The starting design was a nanobody modelled against a DUF2384 domain-containing protein from Hyphomicrobiales.

Target sequence: MTPDQIAALNRAISKLFNRWQVDDELGSRILALDAERYRTWRLGELNCPDDDLRLRLSLLLGIHVQLCTFFSKPERGYAWMAKPNDVFGESPLSMLSSGDLNVLVRLQAYLAAETQAPF

Starting design: QVQLQESGGGLVQAGGSLKLSCTASGLSISIYRMGWFRQIARKKREFVASISPGVGITNYLDSVKGRFIISRDDAKNTLYLQMNSLKPEDTAVYYCAARGVLGIITSDNEDVYWGQGTQVTVSS

Modelled complex:
Amino acid sequence: MTPDQIAALNRAISKLFNRWQVDDELGSRILALDAERYRTWRLGELNCPDDDLRLRLSLLLGIHVQLCTFFSKPERGYAWMAKPNDVFGESPLSMLSSGDLNVLVRLQAYLAAETQAPF
Amino acid sequence: QVQLQESGGGLVQAGGSLKLSCTASGLSISIYRMGWFRQIARKKREFVASISPGVGITNYLDSVKGRFIISRDDAKNTLYLQMNSLKPEDTAVYYCAARGVLGIITSDNEDVYWGQGTQVTVSS
């Protein structure tokens, strides 16, 4: 990943957090950043994310892209992230509040499986 | 109450074409994976084609690829199956089906909704 690609990814996920109405407490937990590093990241000033953060950002983008394959209106994907559903017993955003990277991986894997299902 | 209503079936000669329609009420197909199945008497219902919501990813039974085209019109809440180059072995009752995606729950807690079926008969 080039520095320009990293910066674009940071901006994309920061905008996505605005669309998902992710507050600072939730956002810091999703990215596994303490409060100071999360604020630095939101300001576009965390220029060298480690491998864990880059993976988290990439998974979040993948989740958004996958939801856009199911919903022609992206607002439906934003709403899906916030609403409790029977698959998980809670909303996807609530699941992500654990800060556990494996939850991000499982959520993206679930969406990929839904896309590939023939019926 | 959800209802899927098929139409467009009938008698056609081999090599001919038919277009099936399935109009939904009680649900919006825009958030459903839609499909066509067919059944010959005393045999299991066989998958024919499906189309995902959103971008419309399609899947087809191998024996109908290149001959059948599934499509959807979400504004009209209607699913279509264009059947070309029909063969006698395509003779069956064709069923429309709807399956929710992403854990979206139906009011009657069903995973799959089915239509009543429309007969397609292809004569040699």

All structures and outcomes described here were predicted by computation, and none was measured. The binder's CDR3 placed Leu102 against target Phe70, Phe71, Trp80 and Glu114, while CDR2 paired its backbone with target Thr69 and Phe70. The target's terminal Phe119 rested among binder Arg33, Phe37, Ala97, Arg99 and Val112.

## Mutant 1

P53A replaced a CDR2 proline that lay against target Phe70. The predicted effect was strongly negative. The alanine only grazed the target, and binder Val55 lost its backbone hydrogen bond to target Thr69. Proline's rigidity probably helped shape this loop for pairing.

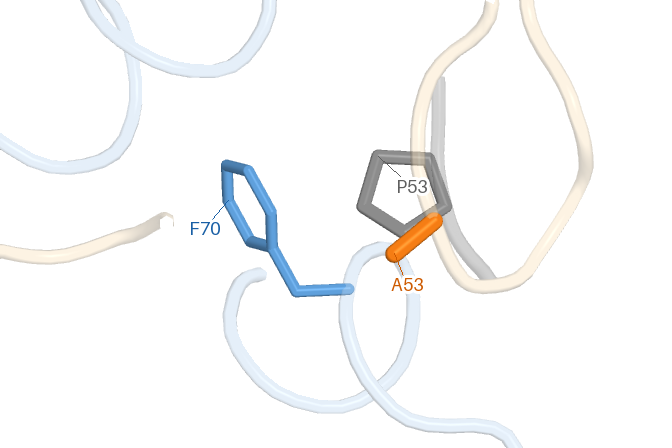
P53A beside target Phe70, with the old side chain gray, the new one orange and the target blue. Here and below, any dashes link polar atoms that lie close in one sampled model; the text goes by what most predictions agree on, which may be fewer bonds.

## Mutant 2

In V55K/G100K/I105R, the old valine had contacted target Thr69, the isoleucine had touched target Asp86, and the glycine had no stable partner. The modelled interaction got stronger, and this became the current lead. Binder Lys100 and Arg105 both formed salt bridges with target Asp86, and binder Gly103 bonded to its backbone. Charge complementarity plausibly helped, although the swaps were not separated here.

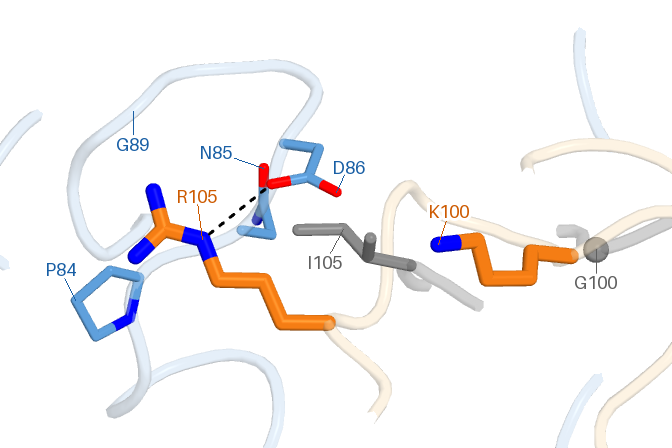
I105R and G100K with target Pro84, Asn85, Asp86 and Gly89.

## Mutant 3

I31L/A97S/V101F changed residues touching target Arg76, Phe119 and Phe70, respectively. The combination was predicted to be very damaging. The leucine scarcely reached Arg76, the serine stayed against Phe119, and the phenylalanine added target Phe71. A hydroxyl in a nonpolar site or an oversized ring may have been costly.

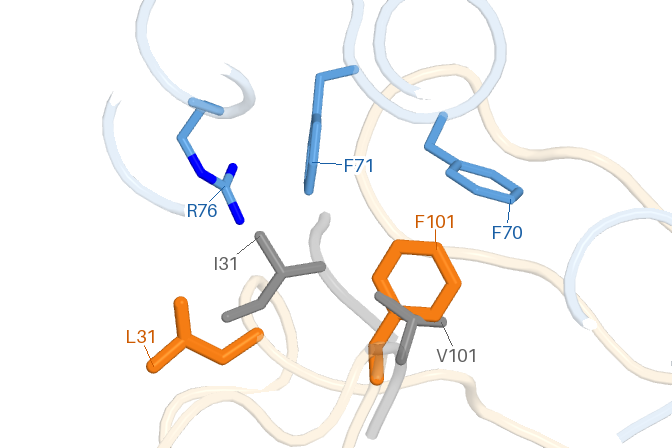
V101F and I31L with target Phe70, Phe71 and Arg76.

## Mutant 4

R105V removed the CDR3 arginine that bridged to target Asp86 and lay along Pro84 and Asn85. The modelled interaction got weaker. Valine retained only the Asn85 contact, suggesting that this target loop rewarded arginine's reach and charge.

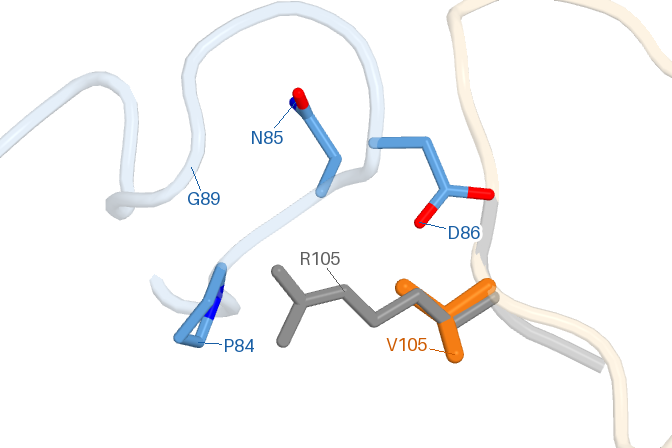
R105V with target Pro84, Asn85, Asp86 and Gly89.

## Mutant 5

V101I enlarged a CDR3 residue resting on target Phe70. The swap was predicted to be advantageous and was carried forward. Isoleucine met both Phe70 and Phe71 of the target, its extra carbon probably giving a snugger hydrophobic fit.

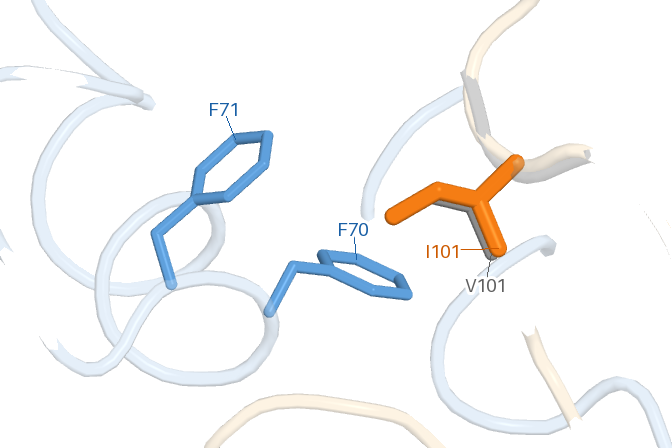
V101I with target Phe70 and Phe71.

## Mutant 6

D108N neutralized a CDR3 aspartate with no lasting target contact. It was predicted to be harmless, and the current lead stayed unchanged. Binder Arg105 gained packing against target Asp86, but the asparagine found no partner, consistent with a position outside the interface.

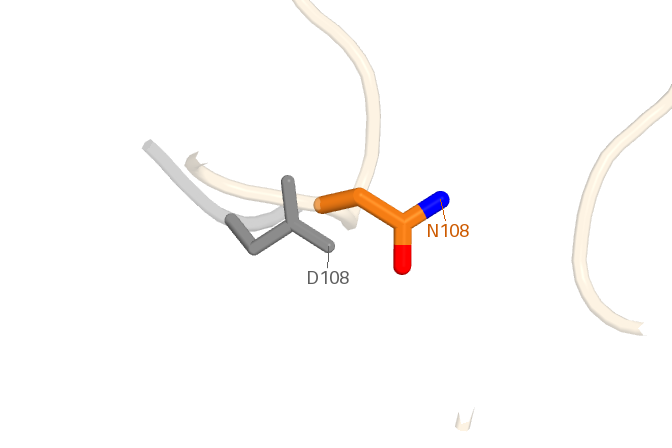
D108N, with no target residue near enough to draw.

## Mutant 7

P53S/R99Y/I104L altered the proline skimming target Thr69 and Phe70, an arginine on target Phe119, and an isoleucine on target Phe71 and Trp80. The predicted effect was strongly negative. The nanobody could not be placed reliably, so contacts offered no explanation, although losing the proline had been costly before.

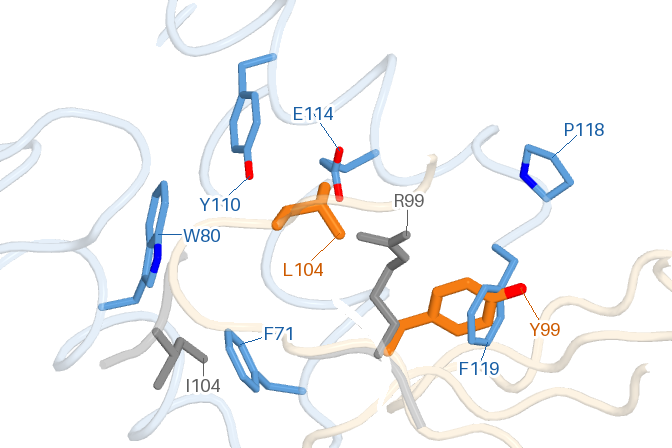
I104L and R99Y, overlaid on the current lead's pose, near target Phe71, Trp80 and Phe119.

## Mutant 8

S30T/S52L/D108N changed a CDR1 serine brushing target Arg76 and two residues without stable partners. Together the swaps were predicted to be helpful, and all entered the current lead. Binder Leu52 now lay against target Phe70 and Thr115, while the other two positions gained nothing. This added packing was the likeliest cause, though S52L was never tested alone.

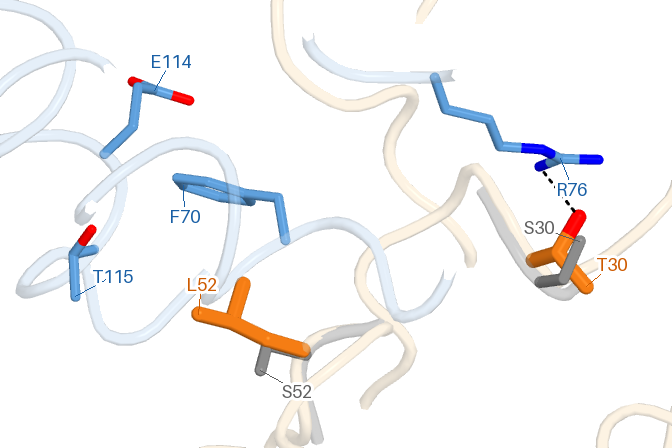
S52L and S30T with target Phe70, Arg76, Glu114 and Thr115.

## Mutant 9

N59R/R99I/G103D replaced residues contacting target Pro118, Phe119 and the Asp86 backbone, respectively. The modelled interaction became much weaker. Binder Asp103 sat close to target Asp86, binder Arg59 made only glancing contacts, and binder Arg33 lost a salt bridge to target Glu114. Repulsion between the aspartates may have contributed.

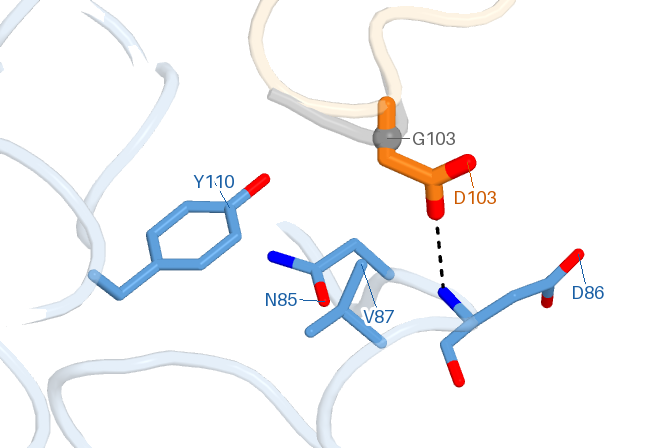
G103D with target Asn85, Asp86, Val87 and Tyr110.

## Mutant 10

G35L/P53E/L102F changed a glycine near target Phe119, the proline near target Phe70, and the leucine nestled among target Phe70, Phe71, Trp80, Tyr110, Leu111 and Glu114. This was predicted to be very harmful. No dependable binding arrangement emerged, leaving crowding and a distorted CDR2 as conjectures.

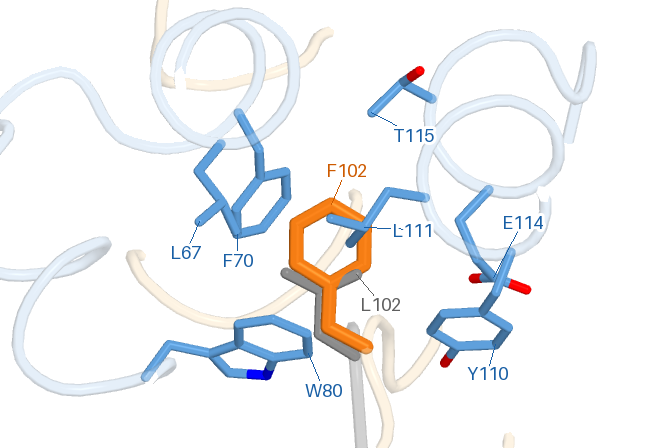
L102F amid target Phe70, Trp80, Tyr110, Leu111 and Glu114.

## Mutant 11

R33T/I101V/G103H replaced the arginine holding target Glu114, Ala117 and Phe119, the isoleucine on target Phe70 and Phe71, and the glycine bonded to target Asp86. A large negative effect was predicted. The threonine kept only Phe119, the valine still met both rings, and the histidine traded Asp86 for target Val87 and Tyr110. The lost polar bonds probably mattered.

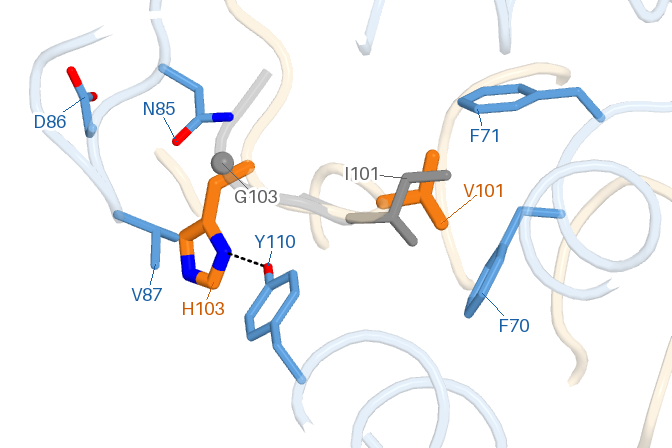
G103H and I101V with target Phe70, Phe71, Asp86, Val87 and Tyr110.

## Mutant 12

I31V/G54D/R105H altered residues that respectively brushed target Arg76, paired with the Phe70 backbone and bridged to Asp86. The modelled interaction weakened sharply. Binder Asp54 gained a salt bridge to target Arg76, but CDR2's backbone bonds to target Thr69 and Phe70 disappeared, and the histidine offered Asp86 only a hydrogen bond. The new charge pair apparently could not repay those losses.

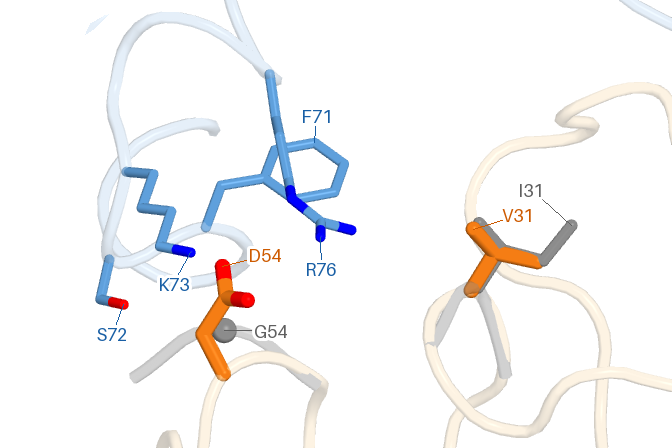
G54D and I31V near target Lys73 and Arg76, with the earlier binder overlaid on the new pose.

## Mutant 13

S50D/I101Y/G103D changed a serine bonded to the backbone of target Pro118, the isoleucine on target Phe70 and Phe71, and the glycine at target Asp86. The set was predicted to be highly damaging. Without a trustworthy pose, misplaced negative charge and excess bulk remained only possible causes.

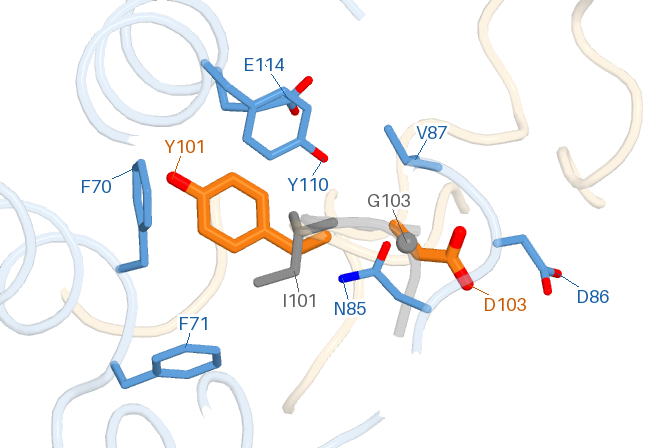
I101Y and G103D with target Phe70, Phe71, Asp86 and Glu114.

## Mutant 14

P53A/K55G/R105V shortened the proline near target Phe70, the lysine bonded to target Thr69, and the arginine bridging to target Asp86. The predicted effect was negative. That bridge vanished, and binder Gly54 shifted its backbone bond from target Phe70 to Thr69, suggesting that a looser CDR2 had slipped.

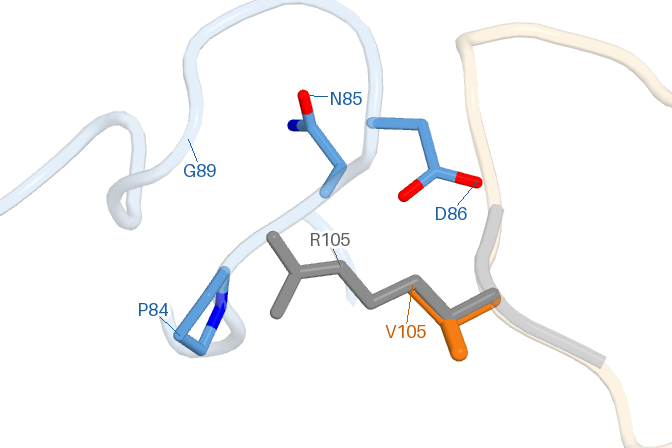
R105V beside target Pro84, Asn85, Asp86 and Gly89.

## Mutant 15

R33N/K55G/K100R replaced the arginine bonded to target Glu114 and Ala117, the lysine on target Thr69, and a lysine by then only grazing target Asp86. The mutant was predicted to be harmful. Binder Arg100 formed a salt bridge with Asp86, but the asparagine kept only target Phe119 and the glycine lost contact. These losses seemingly outweighed the gain.

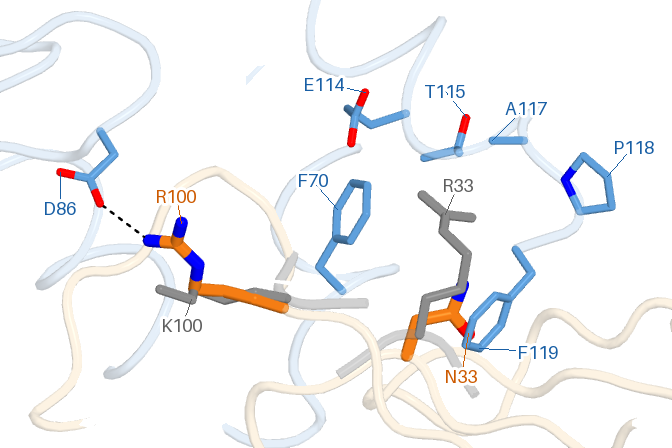
R33N and K100R with target Asp86, Glu114, Ala117 and Phe119.

## Mutant 16

G54L/A97T/G103H enlarged the glycines paired with target Phe70 and Asp86 and the alanine against target Phe119. The modelled interaction got far weaker. The pose was too uncertain to read contacts from, but these closely apposed positions may have lacked room for larger side chains.

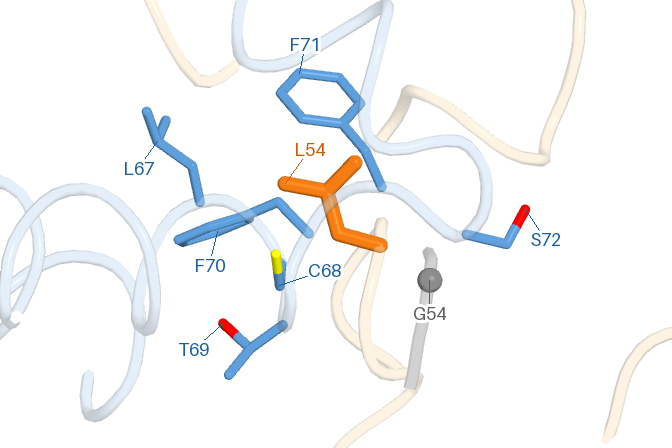
G54L, overlaid on the current lead's pose, beside target Thr69, Phe70 and Phe71.

## The best design and the target's preferences

Mutant 8 was the best design, carrying S30T/S52L/V55K/G100K/V101I/I105R/D108N. It was predicted to be far better than the start, with a confidently modelled interface.

Final sequence: QVQLQESGGGLVQAGGSLKLSCTASGLSITIYRMGWFRQIARKKREFVASILPGKGITNYLDSVKGRFIISRDDAKNTLYLQMNSLKPEDTAVYYCAARKILGIRTSNNEDVYWGQGTQVTVSS

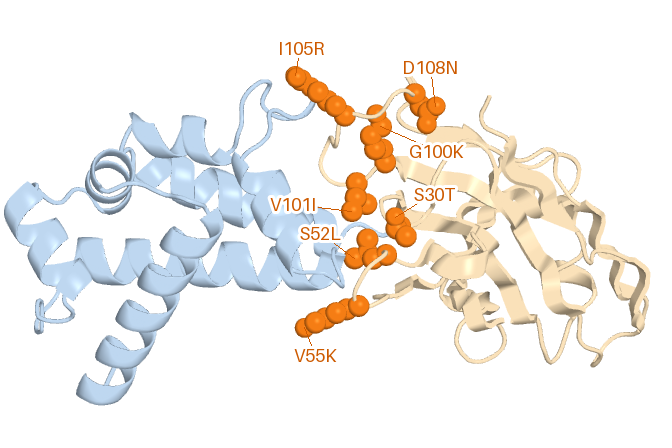
The final complex, with the target pale blue, the binder pale orange and the changed side chains as orange spheres.

The predictions favored aliphatic side chains on the target's aromatic patch around Phe70, Phe71 and Trp80, supplied by binder Leu52, Ile101, Leu102 and Ile104. They also favored long, positive side chains at the nearby acids, with binder Arg105 on target Asp86 and binder Arg33 on target Glu114. The target's Pro118 and Phe119 were held by binder Phe37, Phe47, Ser50, Asn59, Ala97 and Arg99.

Backbone pairing ran through binder Gly54, Lys55 and Gly103, probably supported by Pro53. The clearest swaps to avoid were P53A and R105V, each unfavorable alone. Replacing binder Arg33, Gly54 or Gly103, or putting aromatic rings at binder positions 101 or 102, was also disfavored, but only ever alongside other swaps.